Tuning a nanobody against a DUF985 protein

The target is a DUF985 domain-containing protein from Pseudonocardiaceae, possibly just one domain of it: MPTPSEIIEHLGLVPLPVEGGLFTQSHRSSEASAIYYLLEPPSVSARHRLDRLEIWLFHGGSPVAMTLESPDGSISHVVLGLDVAAGQRPQVVVPAGVWQSASSLGTWSLVGTVVVPPYTDDSVEFSGS

The starting nanobody, numbered sequentially along its chain: EVQLVESGGGLVQAGGSLRLSCAASGSDFSPIFRRWYRQAPGKQRELVASIFGEDATYYVDSVKGRFTISRDNAENTLYLQMNSLKPEDTAVYYCWDVDLGYGGEEYWGQGTQVTVSS

Modelled complex:
Amino acid sequence: MPTPSEIIEHLGLVPLPVEGGLFTQSHRSSEASAIYYLLEPPSVSARHRLDRLEIWLFHGGSPVAMTLESPDGSISHVVLGLDVAAGQRPQVVVPAGVWQSASSLGTWSLVGTVVVPPYTDDSVEFSGS
Amino acid sequence: EVQLVESGGGLVQAGGSLRLSCAASGSDFSPIFRRWYRQAPGKQRELVASIFGEDATYYVDSVKGRFTISRDNAENTLYLQMNSLKPEDTAVYYCWDVDLGYGGEEYWGQGTQVTVSS
Repeated sequence: MPTPSEIIEHLGLVPLPVEGGLFTQSHRSSEASAIYYLLEPPSVSARHRLDRLEIWLFHGGSPVAMTLESPDGSISHVVLGLDVAAGQRPQVVVPAGVWQSASSLGTWSLVGTVVVPPYTDDSVEFSGS
Repeated sequence: EVQLVESGGGLVQAGGSLRLSCAASGSDFSPIFRRWYRQAPGKQRELVASIFGEDATYYVDSVKGRFTISRDNAENTLYLQMNSLKPEDTAVYYCWDVDLGYGGEEYWGQGTQVTVSS
């Protein structure tokens, strides 16, 4: 199992402005953008929403606690991870307009996210901005 | 404002048990994501256990099977049941909450001392 420091060095992760965590873009085309994304508490993925689809994919480490808030005000709590028997899911789809926030349940988590169509700075809204 | 107050620490012999409590007070603050940390003398503060929602939990390897994190949302209280205590569990224990909705503001308690004698 690689350490967080090894992951950061080999993938070239850098701080993600505003949202938090460490990331690097792994793919960008006219169809989609994708990143590697490392969450190490106390760093979190701050509450935000996109005007487009985002898919979270678990890669390793501890599971990720996610809170999703739909436009109608309903709230769901999901755990991104590999223990499917305990109700975790290795893939979570966040629809456009849904507020999302996330944090590792343990000391670190590595995920991928894919945004369709590709992420832009104008596609995201943060709470309190 | 949110205040976190730990209690339940003390001196216990190895093999014994303690139950820590963390009462949260303030306006309608009911955090979904809560943790216990500990800090032994001369060491950095370390994560002990986390709870998200009702039953999504995490434990560091050194406490798995011995410690249980739980919560009582009606009383706005976080618990840590510590069984089969060892001298290496000696530390100040802190509860921790985060407000993920508005910038990730962290709240820490003042800590409660746990001392495990051999």

Every structure and every effect on binding here is a computer prediction rather than a measurement.

Problem: What does Tyr102→Asn do in the binder's CDR3?

Solution: Predicted affinity is essentially unchanged. The tyrosine only grazes the target's Ser127 and the asparagine finds no lasting partner, so there seems little to lose. The starting design remains the current lead.

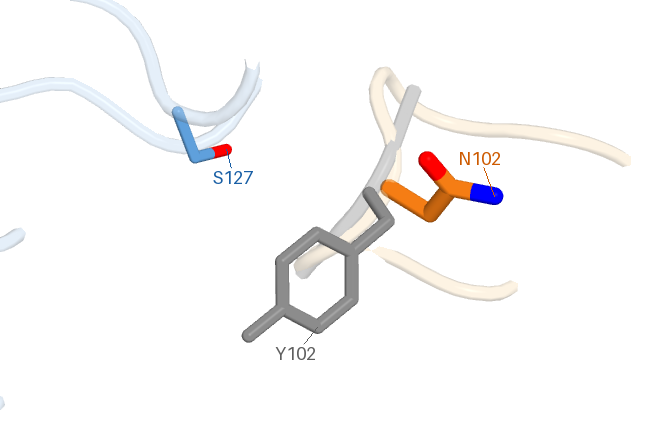
Tyr102→Asn near the target's Ser127, with the old side chain in gray, the new one in orange and target residues in blue. Here and below, any dashes link polar atoms that lie close in one sampled model; the text goes by what most predictions agree on, which may be fewer bonds.

Problem: How does Phe52→Tyr fare in CDR2?

Solution: Predicted affinity is lower, and the mutation is dropped. Phenylalanine rests against the target's Ala65, Met66, His77 and Val79, while the tyrosine design cannot be placed reliably. An added hydroxyl may suit this largely nonpolar patch poorly.

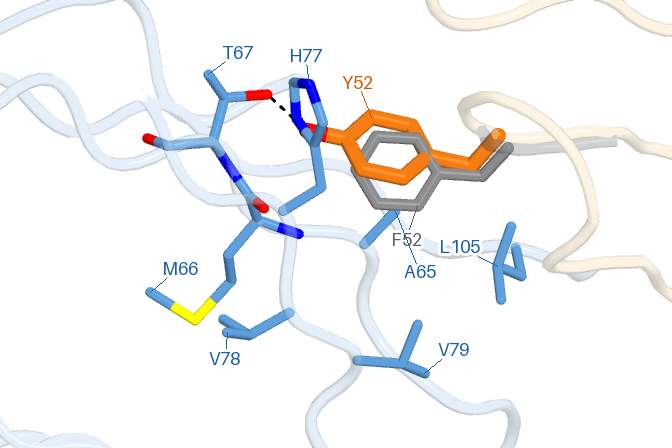
Phe52→Tyr with the target's Ala65, Met66, His77 and Val79.

Problem: What about Ser50→Ala/Leu100→Ile, in CDR2 and CDR3?

Solution: The pair lowers predicted affinity and is discarded. Ser50 hydrogen-bonds to the backbone of the target's Leu105, which alanine's side chain cannot do, and the binder's Leu100 lies against the target's Val44. The new binding geometry is uncertain, and either mutation could be responsible.

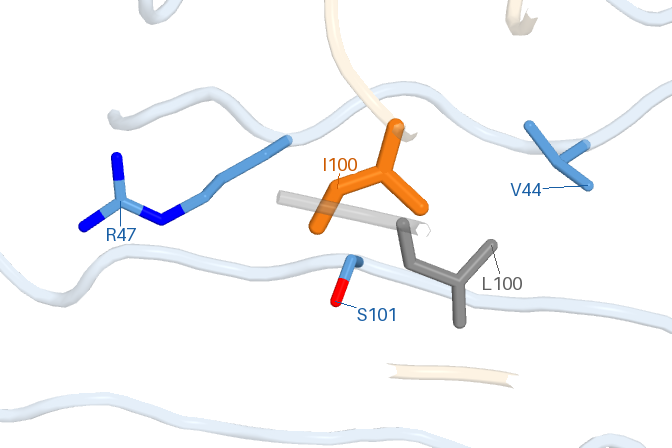
Leu100→Ile with the target's Val44, Arg47 and Ser101.

Problem: What happens with Phe33→Trp/Phe52→Leu/Gly101→Met, one mutation in each CDR?

Solution: Predicted affinity falls, so the current lead stays. In that lead, Phe33 touches the target's Ser103 and Leu105, Phe52 covers its nonpolar patch, and the Gly101 backbone hydrogen-bonds to the target's Ser127. No dependable complex emerges after the changes, and their effects cannot be separated.

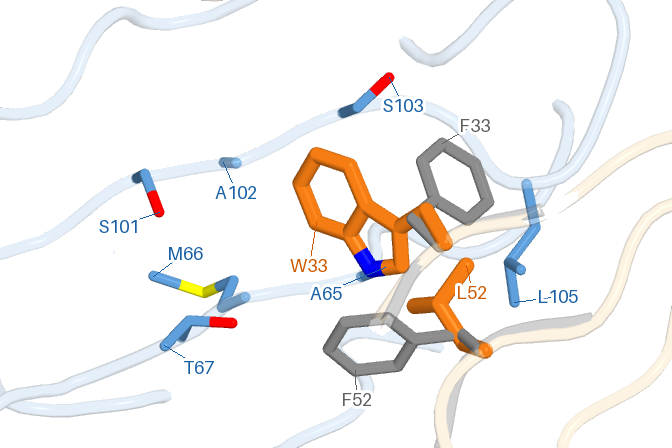
Phe52→Leu/Phe33→Trp laid onto the earlier design's pose, with the target's Ala65, Met66, Ser103 and Leu105.

Problem: How does CDR3 respond to Gly104→Thr/Glu106→Gln?

Solution: Predicted affinity is higher, and this becomes the current lead. Where glycine made no consistent contact, threonine meets the target's Val44 and Ala46, although the binder's Leu100 loses Val44. Glutamine keeps glutamate's contact with the target's Pro42 and adds a hydrogen bond to its backbone, something an amide can donate and a carboxylate cannot. Either or both may help.

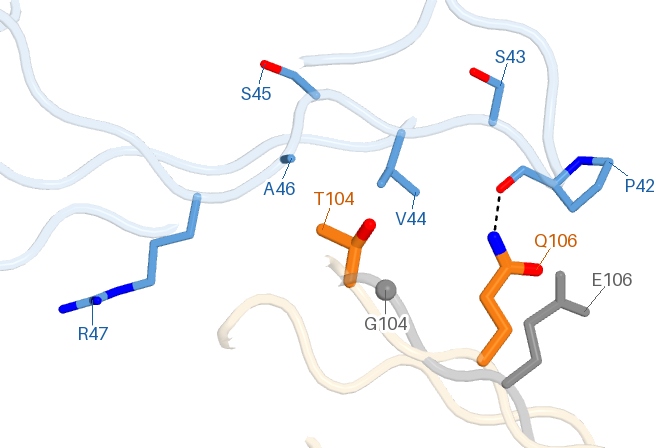
Gly104→Thr/Glu106→Gln with the target's Pro42, Val44 and Ala46.

Problem: What is the effect of Phe33→Leu in CDR1?

Solution: It raises predicted affinity and is carried forward. Phenylalanine presses against the target's Ser103 and Leu105, whereas leucine only brushes them, so the contacts do not explain the gain. Perhaps the smaller side chain lets its neighbors settle.

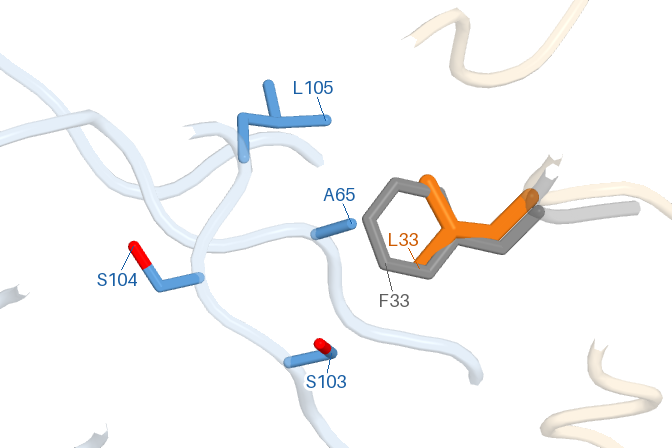
Phe33→Leu with the target's Ser103 and Leu105.

Problem: What comes of Gly101→Asp in CDR3?

Solution: Predicted affinity rises, making this the current lead. Glycine's backbone had by now been hydrogen-bonding to the target's Arg47. Aspartate instead lies against the target's Thr67, Ile75 and His77, hydrogen-bonding to the threonine and histidine, both natural partners for a carboxylate. The binder's Leu100 also reaches the target's Ala65.

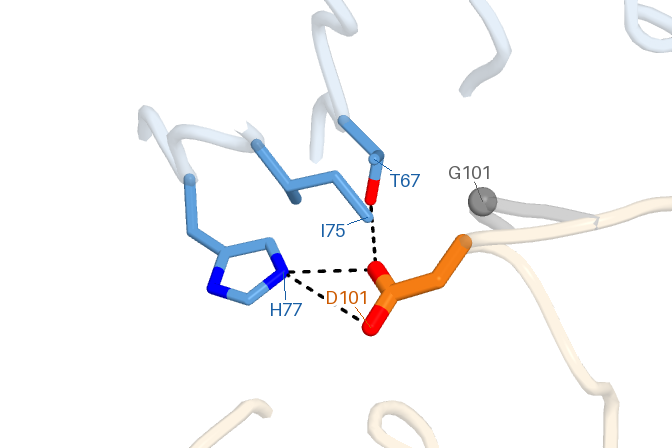
Gly101→Asp with the target's Thr67, Ile75 and His77.

Problem: Where does Phe52→Val take the design?

Solution: Predicted affinity is much lower, and phenylalanine stays. Its ring spans the target's Ala65, His77, Val79 and Leu105, while the valine design has no trustworthy placement. Valine is nonpolar too, but probably too short to cover that surface.

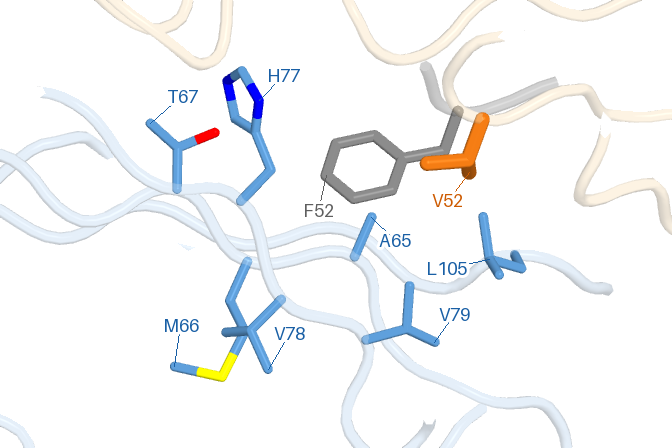
Phe52→Val with the target's Ala65, His77, Val79 and Leu105.

Problem: What does the reversion Thr104→Gly do?

Solution: Predicted affinity drops sharply, so threonine is kept. Glycine gives up the target's Ala46 and only skims Val44. The binder's Trp108 gains the target's Pro42, but Leu100 loses the target's Ala65 and Ala102, and Asp101 its hydrogen bond to the target's Thr67. This isolates Thr104 as important, possibly because it also steadies the loop.

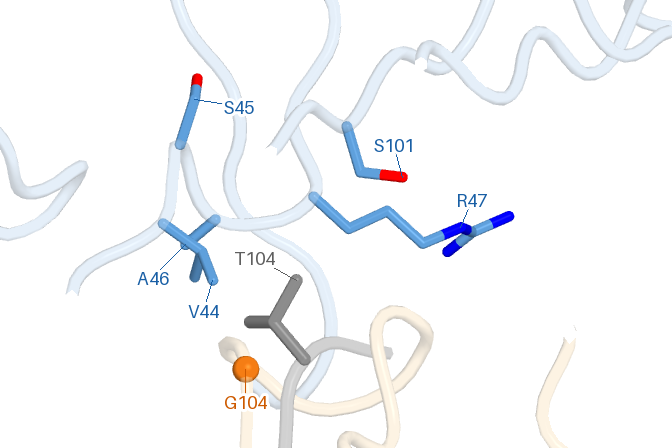
Thr104→Gly with the target's Val44 and Ala46.

Problem: How does Ser50→Arg/Phe52→Asp/Leu100→Gln perform?

Solution: With far lower predicted affinity, it is set aside. In the current lead, Ser50 and Phe52 both meet the target's Leu105, and Leu100 contacts the target's Ala65, Ser101 and Ala102. The new design cannot be positioned with confidence. Charges on a mostly nonpolar surface are a plausible cause, though no mutation is isolated.

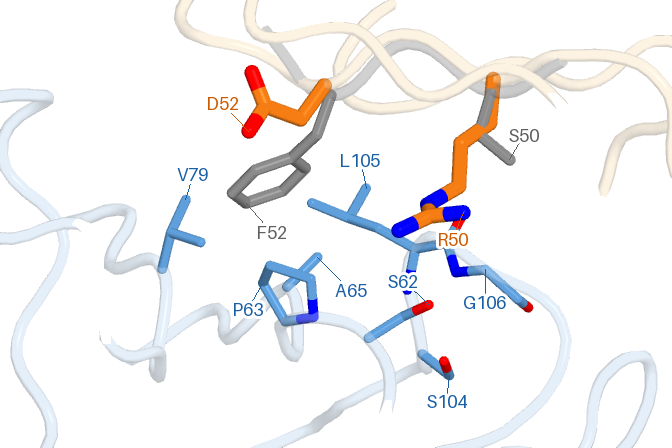
Phe52→Asp/Ser50→Arg laid onto the earlier design's pose, with the target's Ala65, Val79 and Leu105.

Problem: What does Phe52→Tyr do in the current lead?

Solution: Predicted affinity is again lower, and the mutation is not kept. Tyrosine retains the target's Ala65, Val79 and Leu105 but loses His77. Among other shifts, the binder's Ser50 no longer sits snugly on the target's Leu105, and Leu100 trades the target's Ala65 for Ser103. The hydroxyl seems to disturb a close fit.

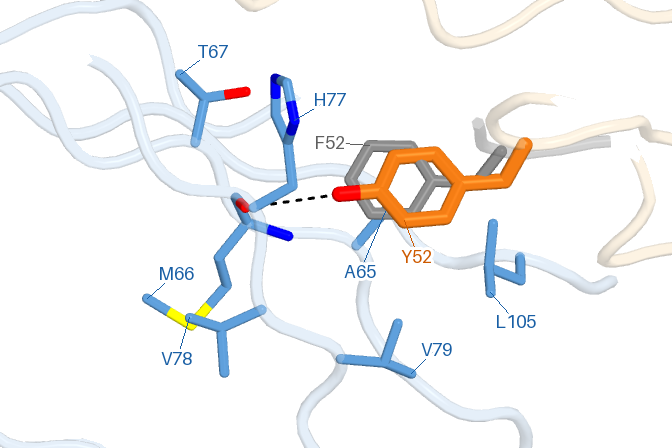
Phe52→Tyr with the target's Ala65, His77, Val79 and Leu105.

Problem: And Phe52→Trp?

Solution: The predicted loss of affinity is large, leaving the current lead in place. Tryptophan touches the same target residues as phenylalanine, and the binder's Trp96 and Trp108 gain the target's Pro42. However, Ser50 loses its packing on the target's Leu105, and Leu100 on the target's Ala65. The larger ring may crowd its neighbors.

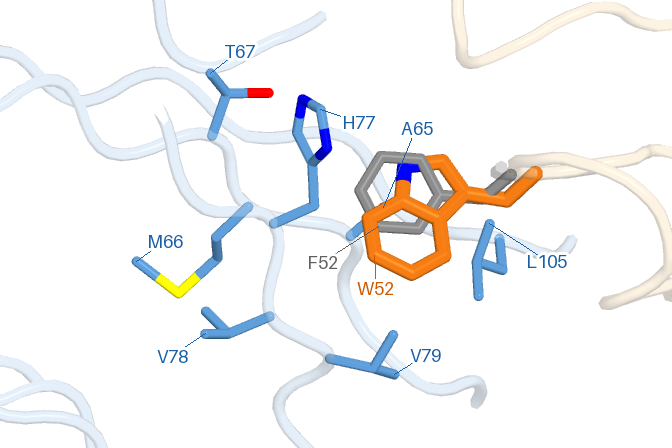
Phe52→Trp with the target's Ala65, His77, Val79 and Leu105.

Problem: What follows from Asp101→Leu?

Solution: Predicted affinity goes down, and the design is dropped. Leucine keeps the target's Ile75 and forms a backbone hydrogen bond to Arg47, but gives up Thr67 and His77. The binder's Leu47, Leu100 and Tyr102 lose contacts too. A bulky nonpolar group may fit this partly polar spot badly.

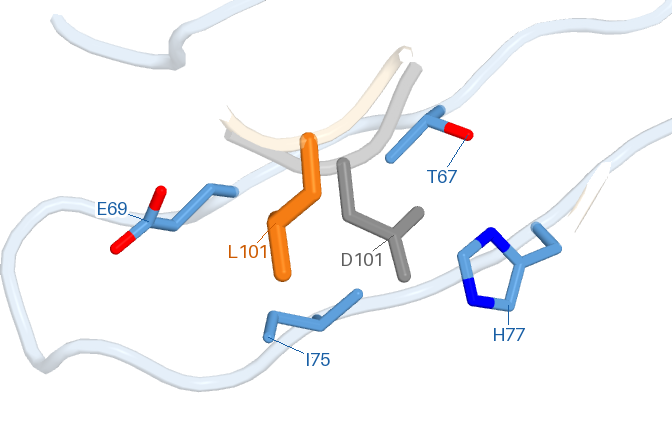
Asp101→Leu with the target's Thr67, Ile75 and His77.

Problem: What is the result of Leu33→Lys?

Solution: Leucine stays, since predicted affinity is far lower with lysine and no reliable complex is found. Leucine only lightly touches the target's Ser103 and Leu105, so lost contacts explain little. A charge may be costly this close to the nonpolar patch.

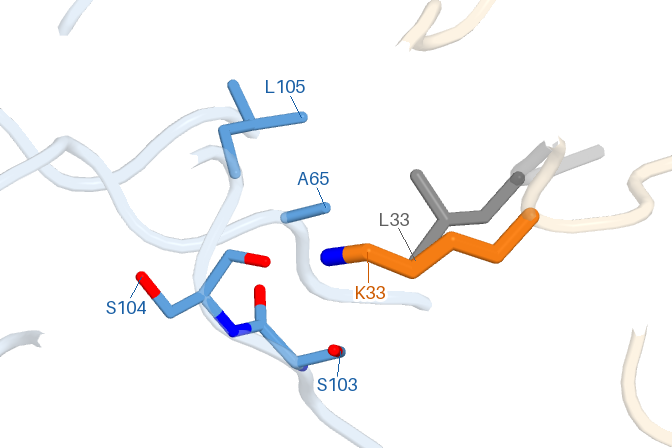
Leu33→Lys laid onto the earlier design's pose, with the target's Ser103 and Leu105.

Problem: What does Trp96→His/Asp101→Ala/Gly103→Asp do in CDR3?

Solution: Predicted affinity is higher, and this becomes the current lead. Histidine, like tryptophan, just grazes the target's Pro42. Alanine gives up aspartate's hydrogen bonds to the target's Thr67 and His77, and the binder's Tyr102 loses the target's Ile75. Asp103 lightly touches the target's Arg47, as glycine did, and now Ser127. Attraction to that arginine is conceivable, but the contacts do not explain the gain, and no single mutation can be credited.

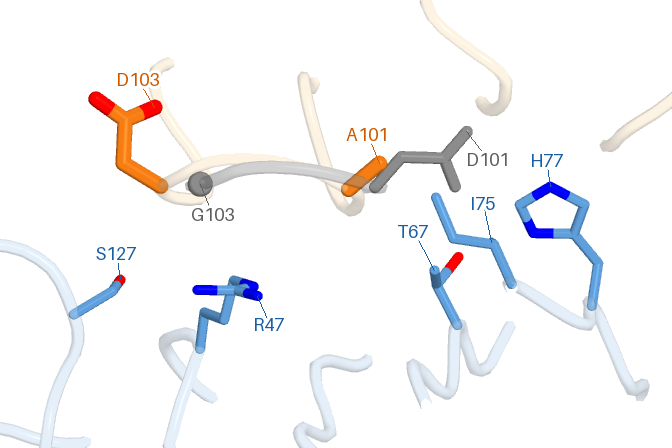
Asp101→Ala/Gly103→Asp with the target's Arg47, Thr67, His77 and Ser127.

That design is the best overall, with a confidently modelled interface and far higher predicted affinity than the start. It carries Phe33→Leu/Trp96→His/Gly101→Ala/Gly103→Asp/Gly104→Thr/Glu106→Gln.

Its sequence: EVQLVESGGGLVQAGGSLRLSCAASGSDFSPILRRWYRQAPGKQRELVASIFGEDATYYVDSVKGRFTISRDNAENTLYLQMNSLKPEDTAVYYCHDVDLAYDTEQYWGQGTQVTVSS

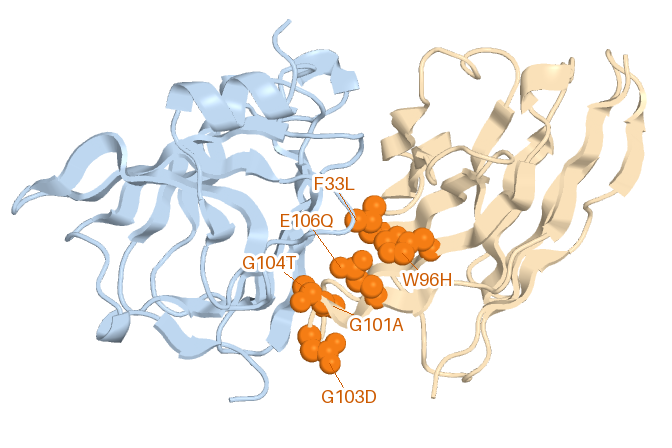
The final complex, with the target in pale blue, the binder in pale orange and side chains that differ from the start as orange spheres.

The predictions favor phenylalanine at binder position 52, on the target's Ala65, His77, Val79 and Leu105. Around it, the binder's Ser50 hydrogen-bonds to the backbone of the target's Leu105, Tyr58 and Leu47 cover the target's Gly106, Ile32 meets the target's His77, and Arg35 hydrogen-bonds to the target's Ser103 and Ser104. None of these supporting residues was varied alone.

In CDR3, they favor threonine at 104 against the target's Val44 and Ala46. The best design also has Leu100 on the target's Ser101 and Ala102, and Gln106 bonding to the backbone of the target's Pro42. Binder position 101 does well with aspartate or, alongside His96 and Asp103, alanine, so its side-chain hydrogen bonds appear dispensable in that setting. At 33, leucine is preferred to phenylalanine.

The predictions argue against smaller, larger or more polar replacements for the binder's Phe52, and against lysine at 33, leucine at 101 and glycine at 104.